Fitting a minibinder to a Colossusvirus methyltransferase

A tryptophan sits in a loop of this Colossusvirus methyltransferase, its broad aromatic ring sharing the binding site with acidic side chains and a short, partly hydrophobic helix. The binder is a 63-residue miniprotein with three helices and a long loop between the second and third.

The target sequence is: MATYEAHKARLVDVPEGVSGNWRVEKFFAKRSASSIMDELRGRGLPEGTYTRLANDTERCFMSDTPAEYRDAMWFIGAAKGDILISGLGLGMVVKALLQKPEITSITILELSKDVINLVAPTYPDPRVRIIHADCRTWKADRKFDYAWHDIWAEVSLDDLPEMQLLRRRYAKAMKAPQRQYVWGEDLINRGRR

The starting binder is: GESERERLFRRLRELPPEDLEVIARRMAGRRLIRYAGSEHSLTEEELRIVRRAYDEILRRRAA

Predicted starting complex, target first:
Amino acid sequence: MATYEAHKARLVDVPEGVSGNWRVEKFFAKRSASSIMDELRGRGLPEGTYTRLANDTERCFMSDTPAEYRDAMWFIGAAKGDILISGLGLGMVVKALLQKPEITSITILELSKDVINLVAPTYPDPRVRIIHADCRTWKADRKFDYAWHDIWAEVSLDDLPEMQLLRRRYAKAMKAPQRQYVWGEDLINRGRR
Amino acid sequence: GESERERLFRRLRELPPEDLEVIARRMAGRRLIRYAGSEHSLTEEELRIVRRAYDEILRRRAA
């Protein structure tokens, strides 16, 4: 698990705010009874201040915590060229990609106009194109080198069919096979026994 | 007072990191959530897994 100092540069700069049923909140993580629950899931937090995206249903739809960064590390490391992202979230993955000169463009599909209102102003880089669209129906307007799909607050084995459908939807929009990554898919598959 | 869940999680915090890792591995891959922030976020199935693992650890240490 990364220390807070090692992770600090990865934290997002998205300001707190409310738009519709969505909100961005800063929160302080302290070691407590509640943090042991996260540790049991392998998602424990070094003490410090983090950002979460929440709505009326999900207290933490996405966050900039070390575990969420770790979930995306393979994608972040592999990505180059023209990138497709399903789900804007807090843009932590976008921030990480923007540090890489080999990233040519980043196209992000976000279903919620409110999430766009809250988060998009933090990422004005000209390589970033944010589209208000449903990734399940959007028709790709170009070929992409790599894709990252992260549209769920929570996943389990029951979500694998949807993940595979999404992969299939964009297969012909990829310049090469096996360049699509999905949040949680690898971890969920490893837990199958 | 302190609920059975609260007592269990207080006692879990007393375990060495390697024992907590054993429990975490048994929970791995069942579902993935972002940040729970509360012991009440575990399903009943997850709670049963945690309790069983804890009891097994205690049995080994008592031998």

All structures and binding outcomes here are computational predictions, not experimental measurements. Each step makes one or two substitutions in the binder and is compared with the reference, the best design up to that point.

The first step is R30D, at a binder loop arginine that only grazes the target's S156 and L157. The calculation disfavors it and finds no reliable placement for the variant. Such light contacts do not explain the result, though the charge reversal may matter.

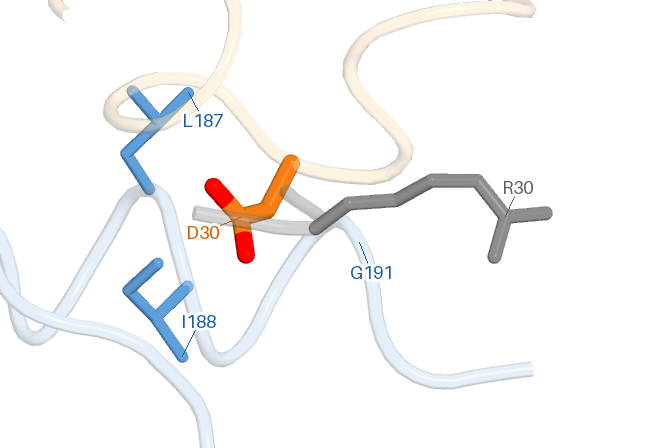
R30D is shown with the target's L187, I188 and G191; in the close-ups, old side chains are gray, new ones orange and target residues blue. Only one of the repeated predictions is pictured each time, with dashes for its possible hydrogen bonds; the text follows the consensus of the predictions, so the two can differ.

Step two combines F9M and R34W. The binder's F9, in the first helix, rests on the target's I36 and M37. Its loop residue R34 lies against the target's C60, F61, M62 and W183, forms salt bridges with E68 and D150, and hydrogen-bonds to the backbone of F61 and W152. The pair is strongly disfavored, and no dependable pose emerges. Tryptophan cannot supply a positive charge to an acidic pocket, a likely cause, although F9M may contribute.

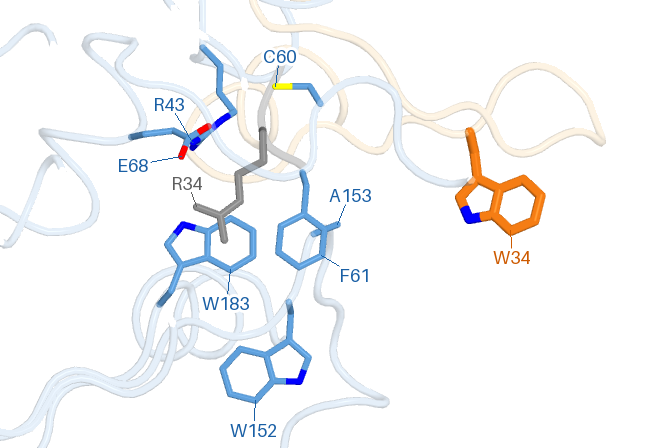
R34W is shown with the target's C60, F61, E68, W152 and W183.

Next come L32V and A36S, both in the long loop. The binder's L32 touches the target's R43, V155, W183 and L187 and makes a backbone hydrogen bond with V155, while its A36 brushes the target's D38. The calculation favors this variant, which becomes the reference. Valine gives up R43 but keeps the hydrophobic partners and the backbone bond, and serine hydrogen-bonds to D38 through both side chain and backbone. A hydroxyl suits a neighboring carboxylate, but either substitution could account for the gain.

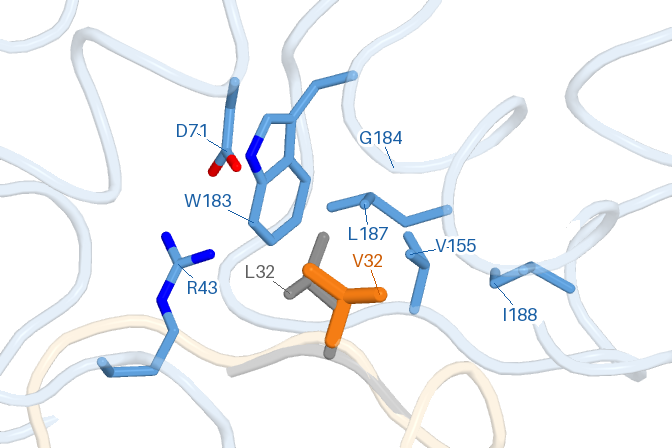
L32V is shown with the target's R43, V155, W183 and L187.

Step four tries M27L in the second helix and S38G in the loop. The methionine has only slight contact with the target's L40 and R41, and the serine with its M37. The calculation is essentially indifferent, so the reference stands. Leucine still skims L40, and the glycine backbone gains a hydrogen bond to the target's D38, with no evident net benefit.

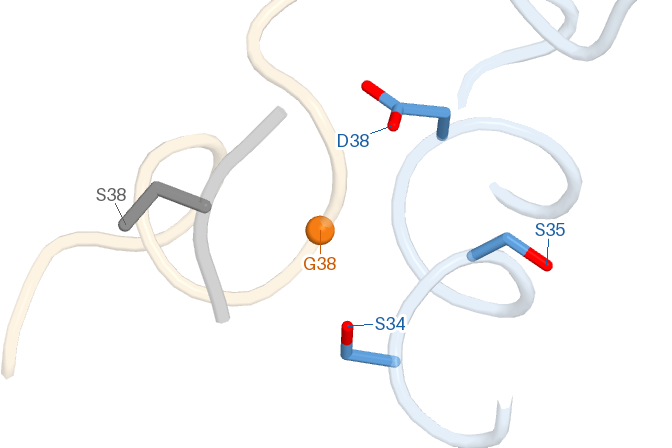
S38G is shown with the target's S34, S35 and D38.

R34H and E39L follow, replacing the binder arginine that bridges to the target's E68 and D150 and a loop glutamate at the fringe of the target's M37. This combination is heavily disfavored and cannot be placed with confidence. Histidine is shorter than arginine and mostly uncharged at neutral pH, so it probably cannot serve those carboxylates. The share of E39L is unknown.

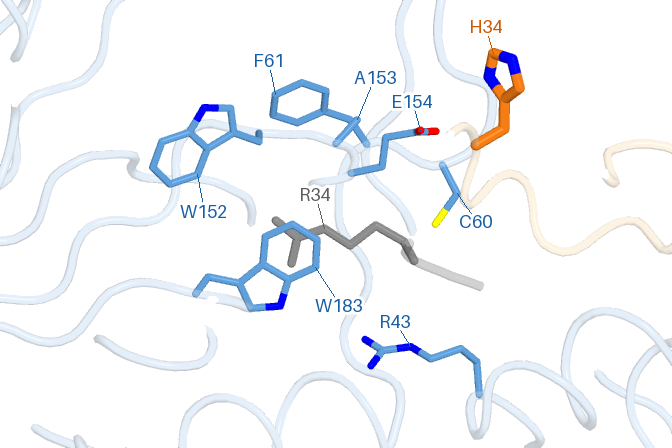
R34H is shown with the target's C60, F61, W152 and W183.

Step six pairs R13F with R31I. The binder's R13, in the first helix, leans on the target's I36. The binder's R31, in the loop, forms a salt bridge with the target's E154 but also lies near the like charge of its R41. The calculation disfavors the pair by a wide margin, giving no trustworthy pose. Isoleucine would remove the repulsion and the salt bridge together, and the bridge may be worth more.

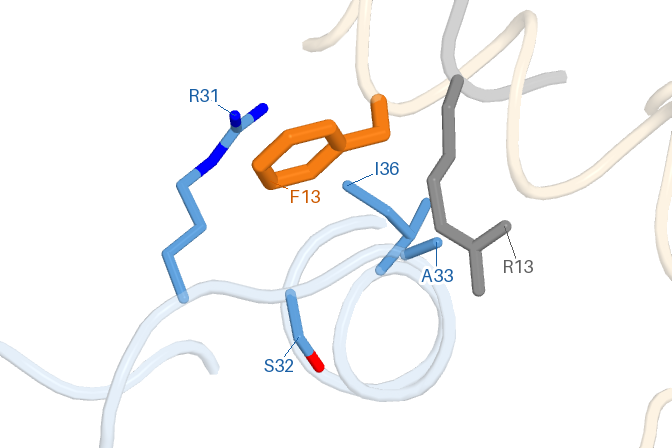
R13F is shown with the target's R31, S32, A33 and I36.

Step seven makes R13F alone, again replacing the arginine that rests on the target's I36. It is neither favored nor disfavored, and the reference is unchanged. The ring spreads over the target's R31, S32, A33 and I36, and the residue's backbone hydrogen-bonds to that R31. Since phenylalanine is tolerated, the preceding loss points to R31I.

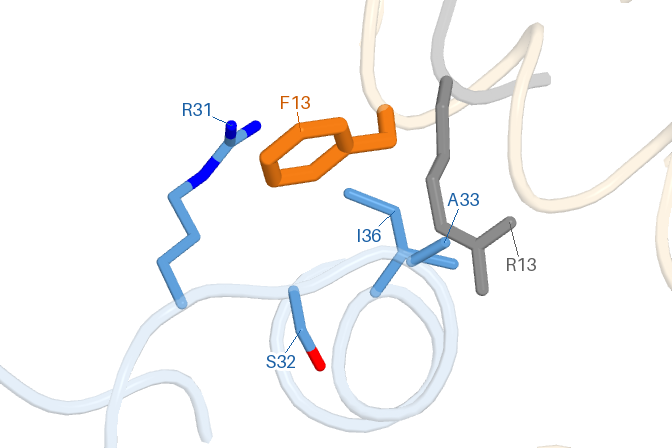
R13F is shown beside the target's R31, S32, A33 and I36.

In step eight, V32L and R34E alter the binder valine lying on the target's V155, W183 and L187 and the arginine held by its E68 and D150. The result is sharply disfavored, with no credible pose. Leucine at position 32 was compatible with the starting complex, so suspicion falls on the glutamate, which would bring negative charge to an already acidic pocket.

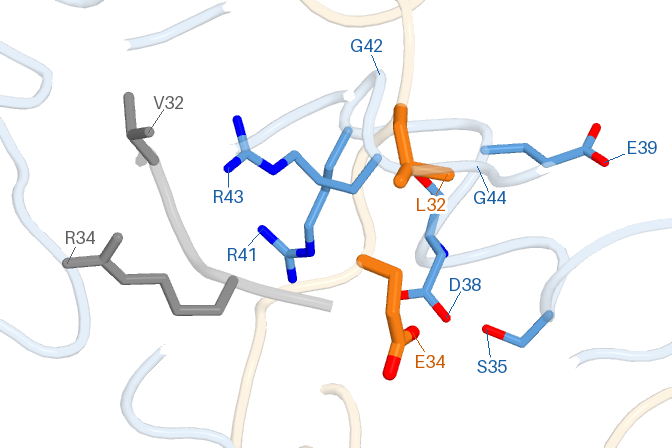
R34E and V32L are shown with the target's D38, E39, R41 and R43.

G37S and E46D make up step nine. The binder's G37 hydrogen-bonds through its backbone to the target's D38, and its E46, in the third helix, pairs with the target's R41. The substitutions are strongly disfavored, conservative as they look, and leave the pose uncertain. Serine may resist a loop shape that glycine allows, or aspartate may be too short to reach R41; this step cannot distinguish the two.

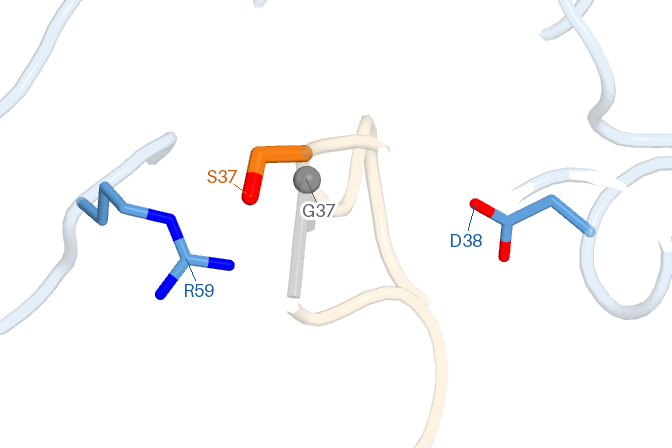
G37S is shown with the target's D38 and R59.

Step ten is L42P, at a binder loop leucine resting on the target's M37. Proline is favored by the calculation and enters the reference. It keeps the M37 contact while the surroundings adjust: the binder's L12 meets the target's I36, its M27 settles on L40, and its R31 moves away from the target's R41. The binder's L20 loses I36, and its S36 loses the backbone bond to D38. Proline restricts the backbone, so it may steady the loop in a useful shape.

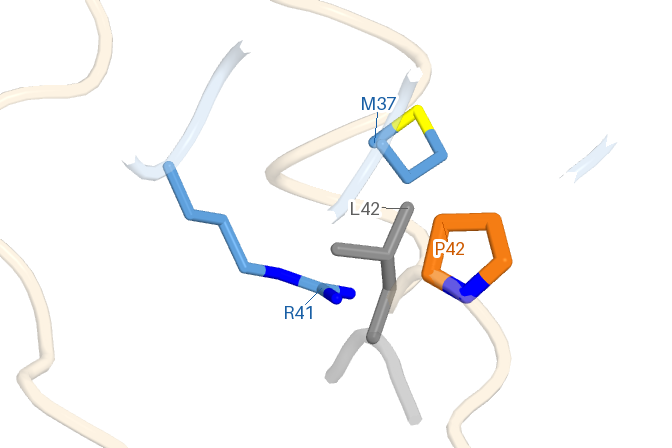
L42P is shown with the target's M37 and R41.

Step eleven brings F9V and E39Y. In the current reference, the binder's F9 covers the target's A33, S34, I36 and M37, and the binder's E39 forms salt bridges with the target's R52 and R59. The calculation disfavors the change. Valine reaches only I36, and tyrosine lies against both arginines without balancing their charge. Reduced hydrophobic cover and lost ion pairs are both plausible costs.

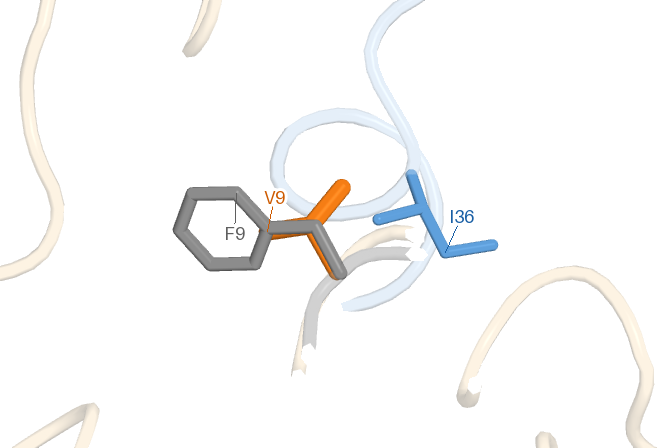
F9V is shown with the target's I36.

G29M and R34S are tried next. The binder's loop glycine sits at the edge of the target's L187, I188 and G191, while the arginine retains its salt bridges to E68 and D150 and now also contacts the target's A153. This variant is strongly disfavored, and its position on the target is unresolved. Serine would leave the acidic pocket largely empty, though methionine might also crowd the neighboring target helix.

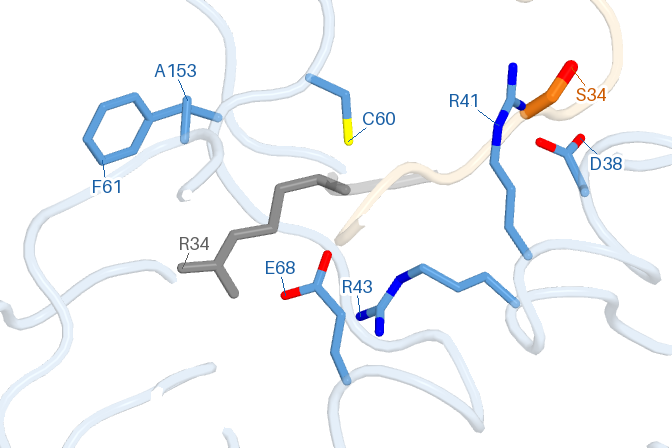
R34S is shown with the target's C60, F61, E68 and A153.

Step thirteen reverses two charges with R13E and E46K. The binder's R13 now hydrogen-bonds to the target's S32 and S35, touches I36 and pairs with the target's E39, despite lying near the target's R31. The binder's E46 still pairs with the target's R41. The calculation weighs heavily against the variant and settles on no reliable pose. Each substitution would turn a salt bridge into a meeting of like charges, and either could be responsible.

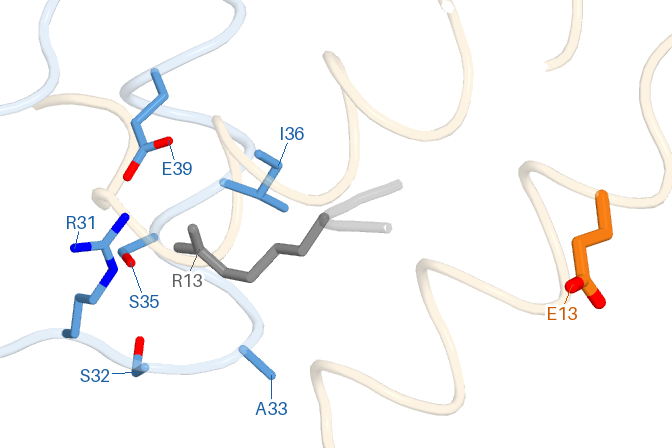
R13E is shown with the target's R31, S32, S35, I36 and E39.

Step fourteen joins M27L with I33V. The binder's M27 rests on the target's L40; its I33, in the loop, touches the target's R41 and E154 and makes a backbone hydrogen bond to R43. The pair is favored and becomes the reference. Both new residues keep the partners of the old. Elsewhere, the binder's V32 gains the target's G184 and its E46 gains M37, while salt bridges from its R13 to the target's E39 and from its E39 to the target's R52 disappear. A subtle repacking may be at work, but the contacts give no clear explanation.

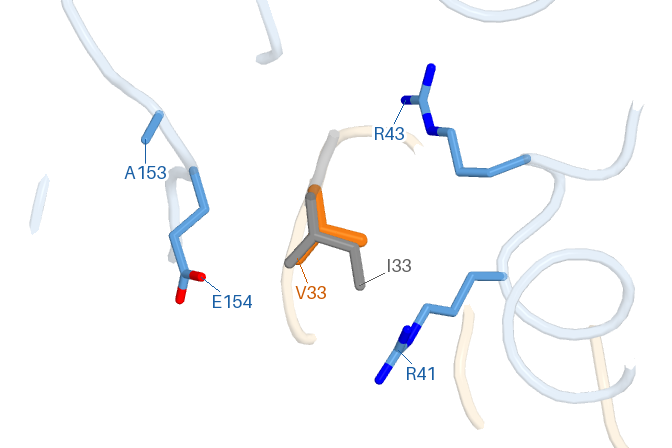
I33V is shown with the target's R41, R43, A153 and E154.

Step fifteen makes R13F together with E14A. The arginine hydrogen-bonds to the target's S32 and S35 and touches I36, whereas the neighboring glutamate has no lasting target contact. The calculation favors the pair, and both are carried forward. Phenylalanine lies over the target's R31, S32 and A33, and alanine remains out of contact. The binder's Y35 also gains the target's A29, and its V50 gains L40. Because R13F alone was neutral earlier, the gain may reflect alanine's preference for helices, the intervening substitutions, or a combination.

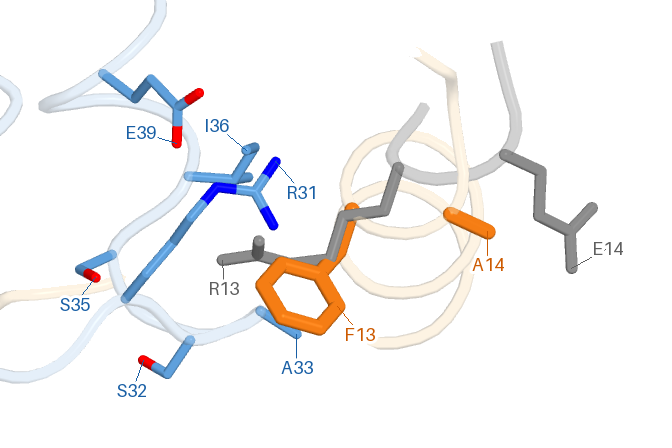
R13F and E14A are shown with the target's R31, S32, A33, S35 and I36.

Step sixteen tests S41P and I57V. The binder's S41, in the loop, hydrogen-bonds to the target's R41 through both backbone and side chain, while its I57, in the third helix, makes no persistent contact. These substitutions are disfavored by the calculation. Proline keeps only the backbone bond, valine stays clear of the target, and the binder's V32 loses the target's G184 and I188. The missing hydroxyl or a strained loop could explain this, although I57V may affect the binder's own fold.

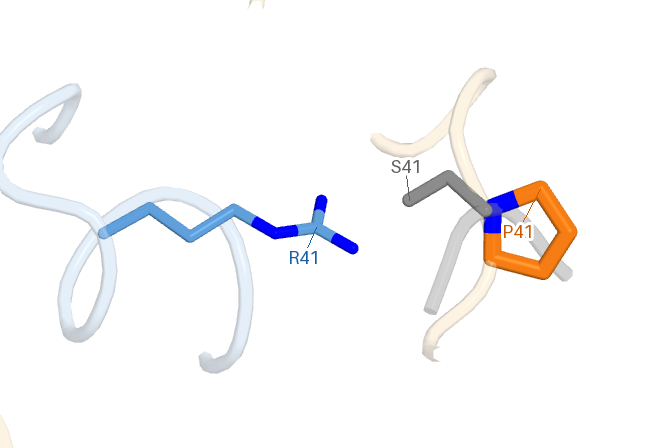
S41P is shown with the target's R41.

The best design overall is the reference from step fifteen, which carries R13F, E14A, M27L, L32V, I33V, A36S and L42P. It is strongly favored over the starting binder, and its interface is predicted with confidence.

Its sequence is: GESERERLFRRLFALPPEDLEVIARRLAGRRVVRYSGSEHSPTEEELRIVRRAYDEILRRRAA

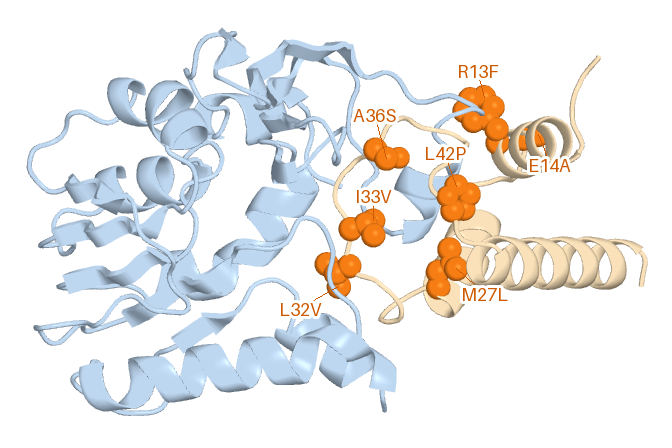
The final complex is shown with the target in pale blue, the binder in pale orange and the side chains that differ from the start as orange spheres.

Against this target, the predictions favor a binder loop anchored by arginine at position 34, long and positive enough to reach the target's E68 and D150. Every variant lacking it fares far worse, though each also carries a second substitution. The predictions also favor keeping the binder's R31 opposite the target's E154 and its E46 opposite the target's R41. Compact valines suit binder positions 32 and 33, the former on the target's V155, W183 and L187. The preferred loop also offers S36 and G37 to the target's D38, S41 to its R41, and P42 to its M37.

On the binder's helices, the predictions favor hydrophobic cover for the target's I36, M37 and L40, supplied by F9, L12, L20, I23, A24, L27 and V50, with position 13 accepting arginine or phenylalanine. They weigh against aspartate at binder position 30 and, by inference, isoleucine at 31. On the less certain evidence of paired substitutions, they also discourage a small side chain at 9, a shortened or reversed charge at 46, proline at 41, and any replacement of the arginine at 34.